# An antibody Fv against a Rhodobacterales monooxygenase family protein

Target, an antibiotic biosynthesis monooxygenase family protein from Rhodobacterales: MTKAAEIVTFRLKPEATPDAFRAAMDTMQPFVDRHGGVISRTLSCDDTGLWTDHILWESLEAAQSLAAQFMEAPETQAARDLIDGPTVEMRHAMVHMQKG

Starting Fv: VH: EVQLVESGGGLVQPDGSLRLSCAVSGYKDIFWLFLNWIRQTPGKGLEWVASVLGFIPTHYNPSVKGRITISRDGSKNTFYLQMNSLRAEDTAVYYCAKFSVLPSGSAKFVWGQGTLVTVSS VL: DIQLTQSPSSLSASVGDRVTITCRASKSISYHKYNYLNWYQQKPGRAPKLLIYAADKLQSGVPSRFSGSGSGTHFTLTISSLQPEDFATYYCQQHYPFTWTFGQGTKVEIK

Computed backbone of the complex, before any changes:
């Protein structure tokens, strides 16, 4: 299987805090675990408030499957309430090299 | 409760254009609504036309690609289907629809009532 | 693109008969035991009604005589004892990952 990278960038709504958002991300973890296919995940935020969720997937198909379910899964609602939806950008790329 | 109401159907000449609307009520932020346009010809089967979902690129059935555009206006809680270069085979009832699985394990399945498009000279 | 082929395209049956309809996908529509396959019933002039979702889960309010099974590329809808209200057209539908594709339909008619 060819691994895939998923890179999602977004901003939070003005009323959201980083602590609330991290709690919302923890709330969705059972959904992510049940779906499967994640090799690694790194969530970061820069000094301008741009968040990046970088996920390494077992396959592109797994990444696309979860992305489709994310919008409707009840476990993701708390995160969806905090994300400024129109700022979300997502791309997928096939992995050519991974070290670490 | 989510409700979907289609409008904008009617009689149109071949090679004409028409814009269908799907008005949404009972949903927080339609950016997160995975909306599908489906059509059904009289007496025939169901055919998926297009989908729109937030940050996911819009998807079109190859049979309509290049002639149909789906879009969304969050300020009006409305999705649109712009149809150009219409042909006789585009005659159908057009539905907007949403499907989701709830935490209870049951499904929520919402169709609009449909709007008829007739392409005839 | 994922194509769905239903079999048979039509059938005639009597009240009380056991009816089986199959749906074959051109590639797998399953991931980690999730089956992205729904079954719908449609009567003339009405919107489709969901019967089965996730291949084998019965939608709320649907009679237990309806059941679904299968995974991967091969799926089955069964009506254990056909009732007068079950004469309709049945569709399988996939939604993996971002598109919907429907089978061509199976018309169940009274014998």

Binder residues are marked HC (heavy chain) or LC (light chain) and numbered sequentially along each chain, not by an antibody scheme. All structures and binding effects here were computed, and nothing was measured.

The site was largely helical. HC F31, W32, L53, F55 and I56 covered a mostly nonpolar patch around target M71, I83, G85, P86, V88 and M90. Salt bridges joined HC K28 to target D81 and HC K98 to target E72. The light chain lay along the target helix from E61 to Q69 and also reached target H35.

## CDR-H2 and CDR-H1 on the nonpolar patch

The first design, HC F55W, was predicted to weaken binding relative to the starting Fv, which served as the baseline. The phenylalanine in CDR-H2 had rested against target M71, V88 and M90, whereas the tryptophan design could not be placed reliably on the target. Tryptophan is also aromatic and hydrophobic, so its larger double ring may have been the difficulty.

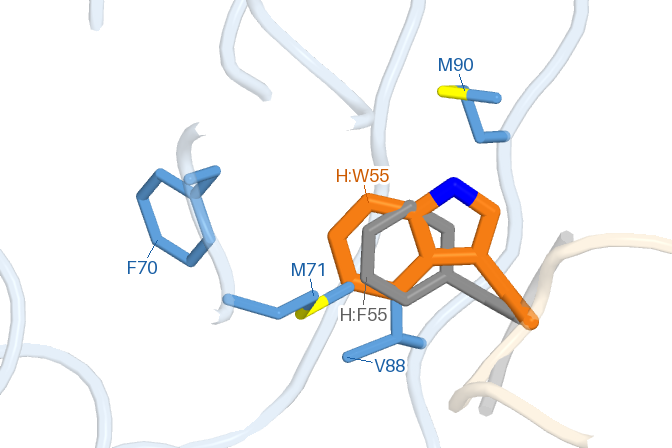
HC F55W near target F70, M71, V88 and M90, with the old side chain in gray, the new one in orange and target residues in blue. Only one of the repeated predictions is pictured each time, with dashes for its possible hydrogen bonds; the text counts only contacts that most of the models share.

With HC L53R, also in CDR-H2, computed binding stayed about level, and the edit was not kept. Arginine touched target M71 as leucine had, while HC W32 lost its contact with target G85. The aliphatic stem of arginine can probably stand in for leucine, but its charge found no partner.

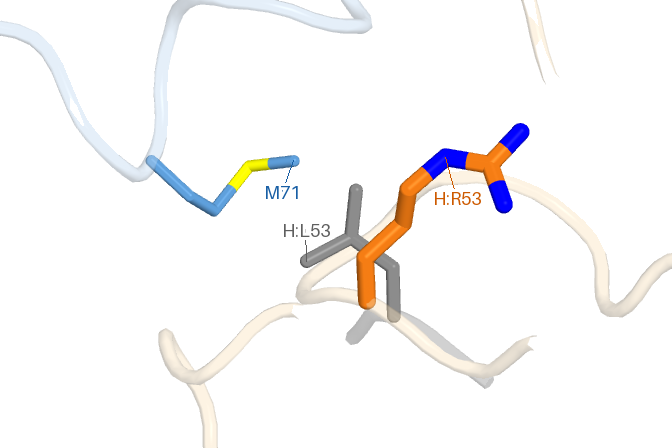
HC L53R beside target M71.

HC F55L sent computed binding sharply down. The model gave no dependable arrangement for the complex, so it was unclear whether leucine could reach target M71, V88 and M90. Hydrophobicity alone was apparently not enough, and a flat ring may cover this surface better than a shorter, branched side chain.

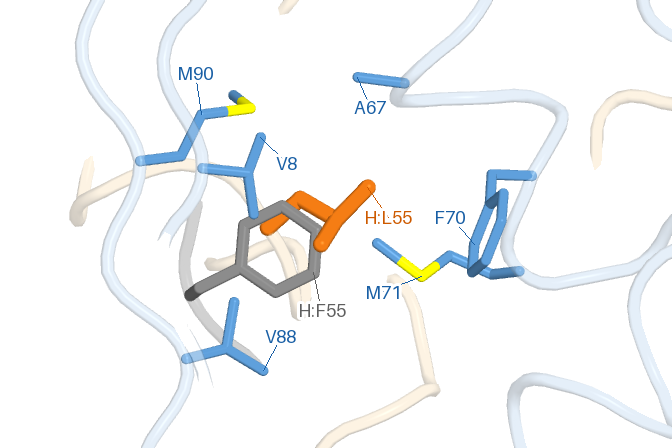
HC F55L among target V8, A67, F70, M71, V88 and M90.

In CDR-H1, HC F31E was predicted to weaken binding. The ring had lain over target G85 and P86, and with glutamate the docking became uncertain. Glycine and proline offer a surface for an aromatic ring but no positive charge for a carboxylate, which could account for the loss.

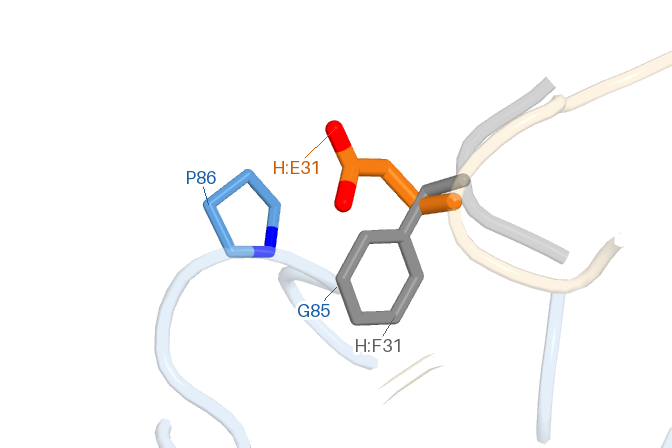
HC F31E next to target G85 and P86.

## CDR-H3 and CDR-L3 at target E72 and Q64

HC S100E left computed binding essentially unchanged, and the baseline kept its serine. Both side chains at this CDR-H3 position sat against target E72. Two neighboring acids might be expected to repel, and the contacts did not explain why no penalty appeared.

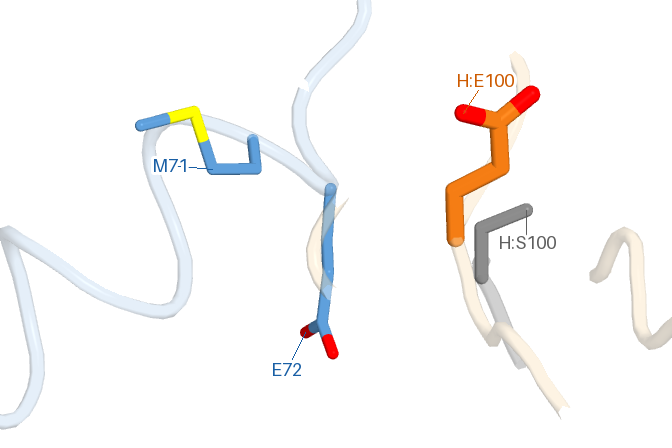
HC S100E with target M71 and E72.

Computed binding fell steeply with LC P97D. This CDR-L3 proline had leaned on target Q64, and the aspartate design had no well-defined position on the target. Proline restricts the backbone, so the edit may have loosened a loop that also presented LC Y96 and F98 to the helix. The added charge was another possible cause.

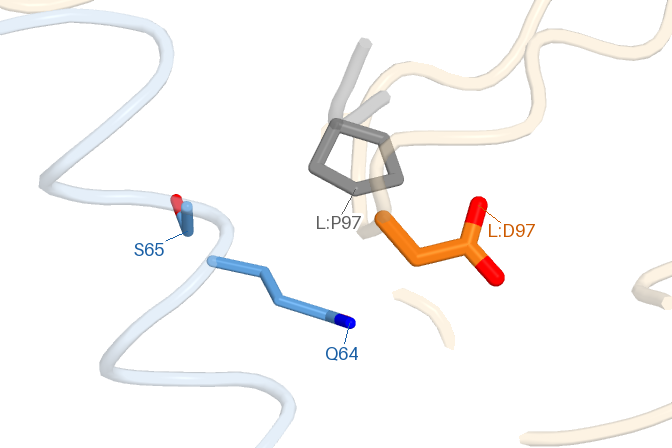
LC P97D near target Q64 and S65.

## The aromatic residues at target M71

HC W32R was predicted to weaken binding greatly. The CDR-H1 tryptophan had spanned target M71, R80, I83 and G85, and no trustworthy complex emerged with arginine. Although long, arginine lacks the broad nonpolar face of the indole, and it would bring a positive charge close to target R80.

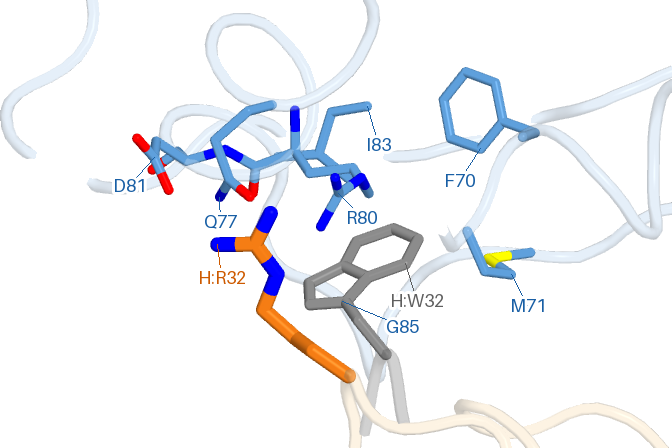
HC W32R laid onto the earlier design's pose, with target residues including M71, R80, D81, I83 and G85.

A threonine at the same position, HC W32T, also took computed binding far down. The model could not settle on a placement for this Fv. Threonine is uncharged, which suggested that losing the indole's reach from target M71 to G85 was costly even without repulsion.

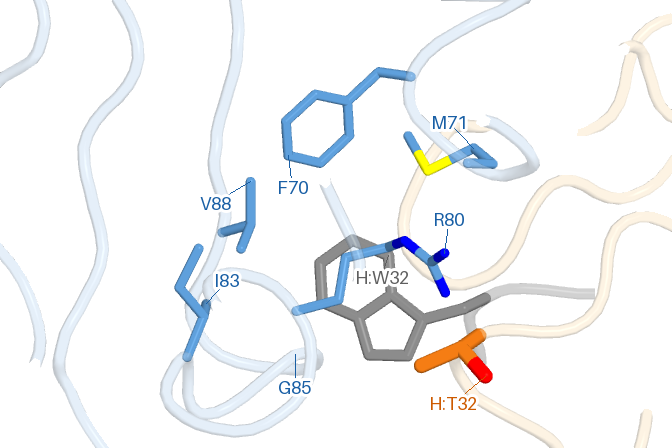
HC W32T laid onto the earlier design's pose, near target F70, M71, R80, I83, G85 and V88.

For HC W32S, the prediction was again much weaker binding. Serine has little surface to offer target M71 or I83, and the geometry of the complex was left in doubt. With a long cation and two small polar residues faring alike, the simplest inference was that this spot depended on the large ring.

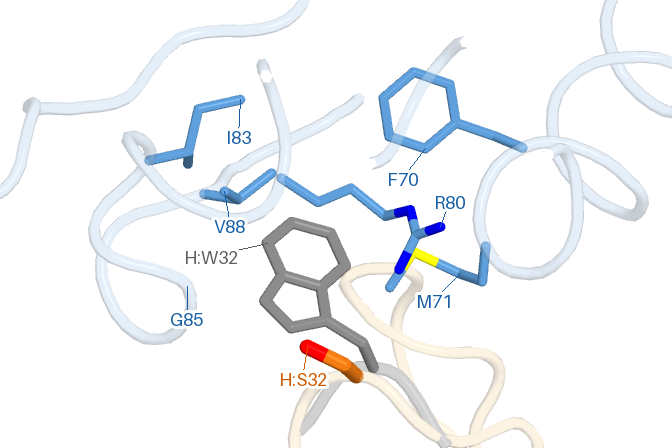
HC W32S among target F70, M71, R80, I83, G85 and V88.

HC F55Y made no appreciable difference to computed binding and was not carried forward. Tyrosine met target M71, V88 and M90 just as phenylalanine had. Set beside the tryptophan and leucine designs, this pointed to a preference for a single six-membered ring, with the hydroxyl tolerated but adding no evident benefit.

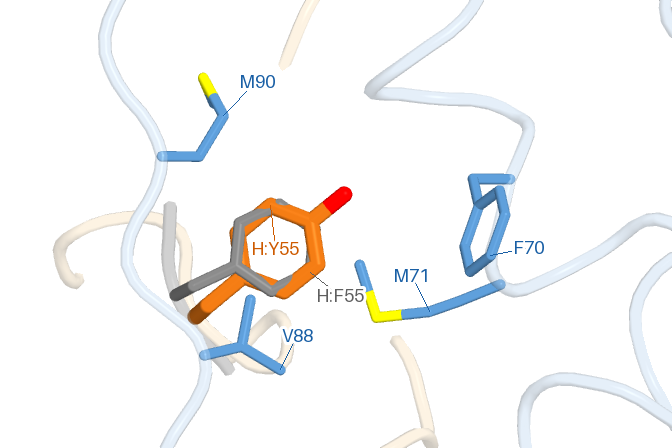
HC F55Y with target F70, M71, V88 and M90.

## CDR-L1 and the heavy-chain contacts at target E72 and M71

LC H32Y was predicted to strengthen binding, and this design became the baseline. The CDR-L1 histidine had only grazed target H35, G36, G37 and E58. Tyrosine settled against target H35, G36, G37 and A62 and formed a hydrogen bond to target E58. Its longer reach probably closed a gap, helped by glycines that let a ring approach the backbone. The gain came despite two lost contacts, HC W32 with target G85 and LC Y31 with target A62.

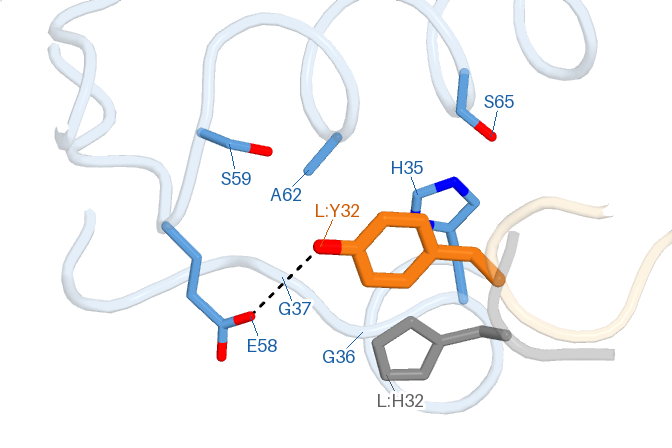
LC H32Y near target residues including H35, G36, G37, E58 and A62.

On the new baseline, HC S100Q lowered computed binding by a wide margin. Serine had been in contact with target E72, but the glutamine design gave no reliable structure to inspect. Size alone was a poor explanation, since the similarly sized glutamate had been tolerated, albeit on the earlier baseline. The cause remained unclear.

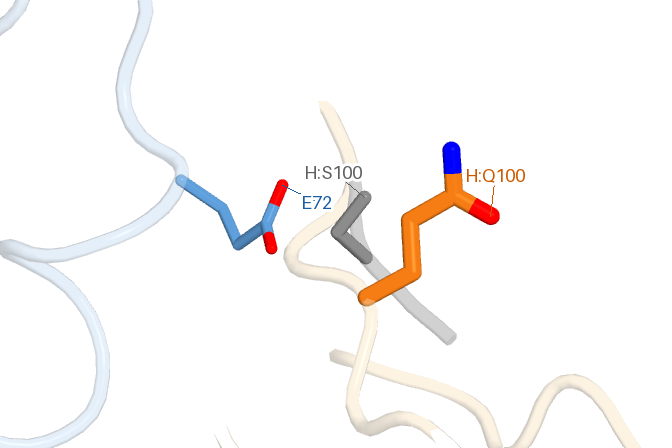
HC S100Q beside target E72.

A large drop in computed binding followed HC F55N. In place of the ring's contacts with target M71, V88 and M90, there was only an uncertain docking. A small polar amide is presumably a poor match for these hydrophobic side chains, in keeping with the apparent preference for a six-membered ring.

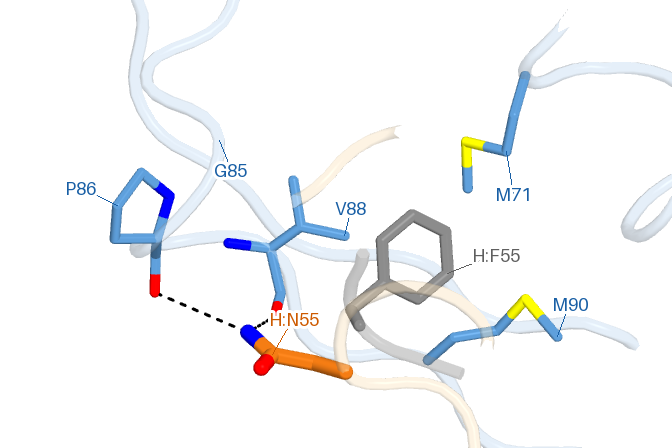
HC F55N among target M71, G85, P86, V88 and M90.

With LC Y32A, computed binding went down. Alanine merely brushed target H35, giving up the tyrosine's packing and its hydrogen bond to target E58. HC W32 regained target G85, but that evidently did not compensate. The result supported the idea that tyrosine contributed contacts of its own, beyond simply removing the histidine.

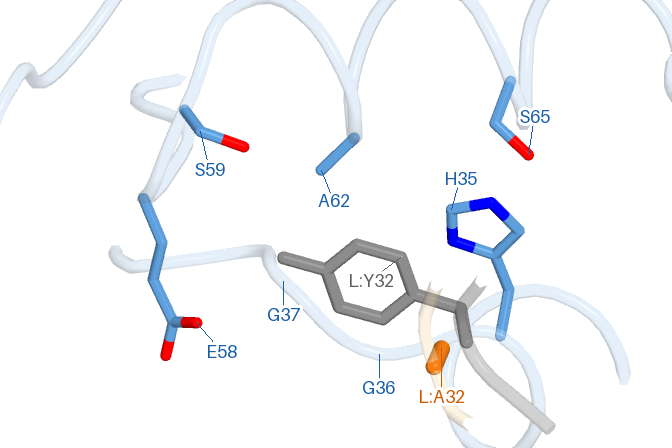
LC Y32A near target residues including H35, G36, G37, E58 and A62.

## Around target A68 and H35

HC V101T raised computed binding and joined LC H32Y in the baseline. The CDR-H3 valine had made no consistent contact with the target. Threonine rested on target A68 and hydrogen-bonded to its backbone, while its own backbone bonded to target E72. The two residues have nearly the same shape, so exchanging a methyl for a hydroxyl plausibly anchored the loop without needing more room.

The surrounding contacts shifted too. HC L102 gained target Q69 and A73, HC P103 traded target P74 for Q69, and LC Y32 stopped packing against target G36 and G37.

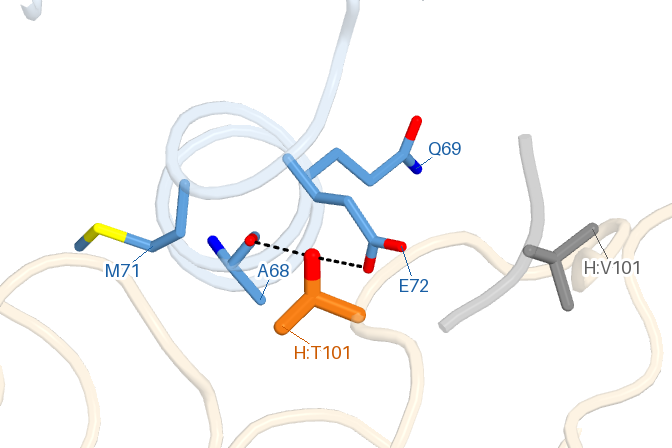
HC V101T with target A68, Q69, M71 and E72, the old binder laid onto the new pose.

In CDR-H2, HC I56F was predicted to strengthen binding and was carried into the baseline. Isoleucine, which had touched target M90 in the starting Fv, by now touched only target M71. Phenylalanine reached both methionines as well as target A67 and A68. The ring likely filled nonpolar space between the helix and the strand bearing target M90, where small alanines leave room and flexible methionines can fit around an aromatic face.

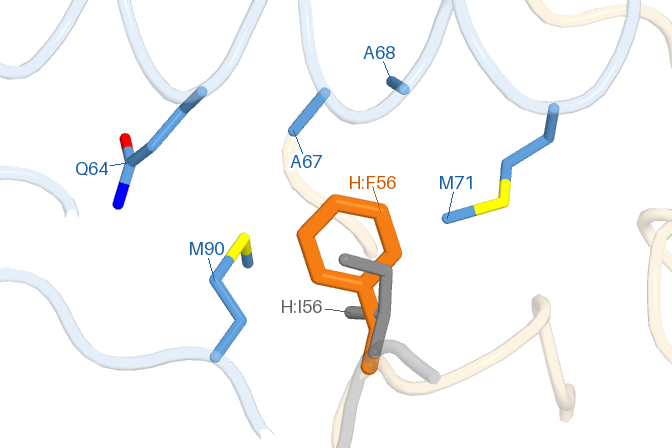
HC I56F among target Q64, A67, A68, M71 and M90.

LC Y32T brought computed binding down, so the tyrosine stayed. In this baseline it lay against target H35, E61, A62 and S65, hydrogen-bonded to the backbone of target H35, G36 and G37, and bonded through its own backbone to target E61. Threonine held no lasting contact, and LC K33 lost its hydrogen bond to the backbone of target H35. New contacts from LC Y31 to target A62 and S65, and from LC F98 to target Q64, did not make up the difference. Like alanine, threonine seemed too short to bridge the helix and the glycine loop.

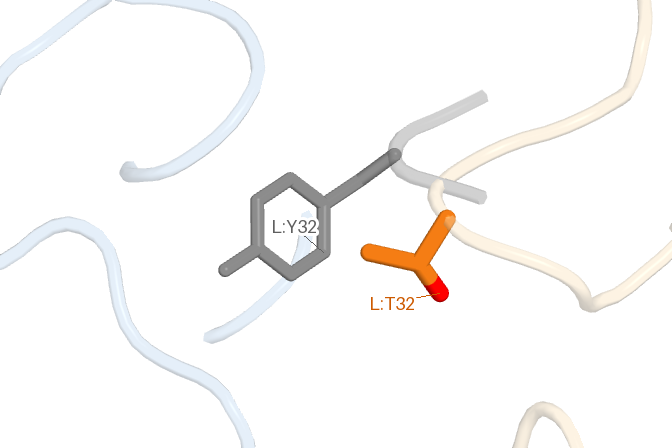
LC Y32T, with the old binder laid onto the new pose.

## The interface as a whole

The best design carried LC H32Y, HC V101T and HC I56F. It was predicted to bind far more strongly than the starting Fv, and its interface was modelled with confidence.

Final Fv: VH: EVQLVESGGGLVQPDGSLRLSCAVSGYKDIFWLFLNWIRQTPGKGLEWVASVLGFFPTHYNPSVKGRITISRDGSKNTFYLQMNSLRAEDTAVYYCAKFSTLPSGSAKFVWGQGTLVTVSS VL: DIQLTQSPSSLSASVGDRVTITCRASKSISYYKYNYLNWYQQKPGRAPKLLIYAADKLQSGVPSRFSGSGSGTHFTLTISSLQPEDFATYYCQQHYPFTWTFGQGTKVEIK

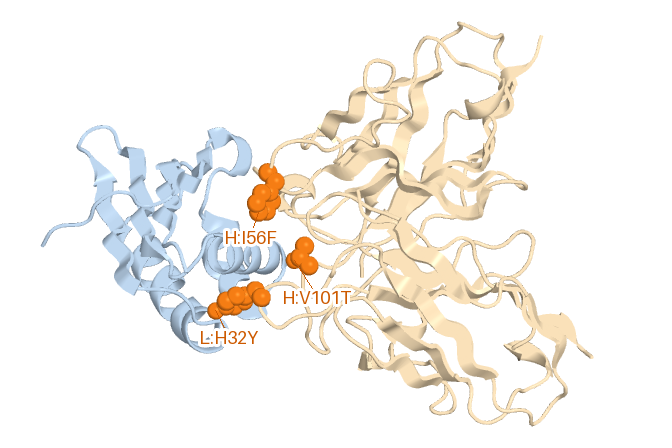
The whole final complex, with the target in pale blue, the binder in pale orange and the side chains that differ from the start as orange spheres.

The predictions favored aromatic side chains of particular sizes around target M71: tryptophan at HC 32, phenylalanine or tyrosine at HC 55, and phenylalanine at HC 56, with HC F31 covering target G85 and P86 nearby. They also favored hydroxyl-bearing residues that combined packing with hydrogen bonds to the target backbone, namely threonine at HC 101 for target A68 and tyrosine at LC 32 for target H35 to G37. The salt bridges from HC K28 and K98 persisted, though no edit tested them.

The edits to avoid, by these predictions, were those that replaced interface rings with small, polar or charged side chains, along with tryptophan at HC 55, glutamine at HC 100 and aspartate in place of LC P97. Added charge at HC 53 or HC 100 was tolerated but brought no computed gain. The predicted gains came from keeping the aromatic core and extending the contacts of residues that had touched the target lightly or not at all.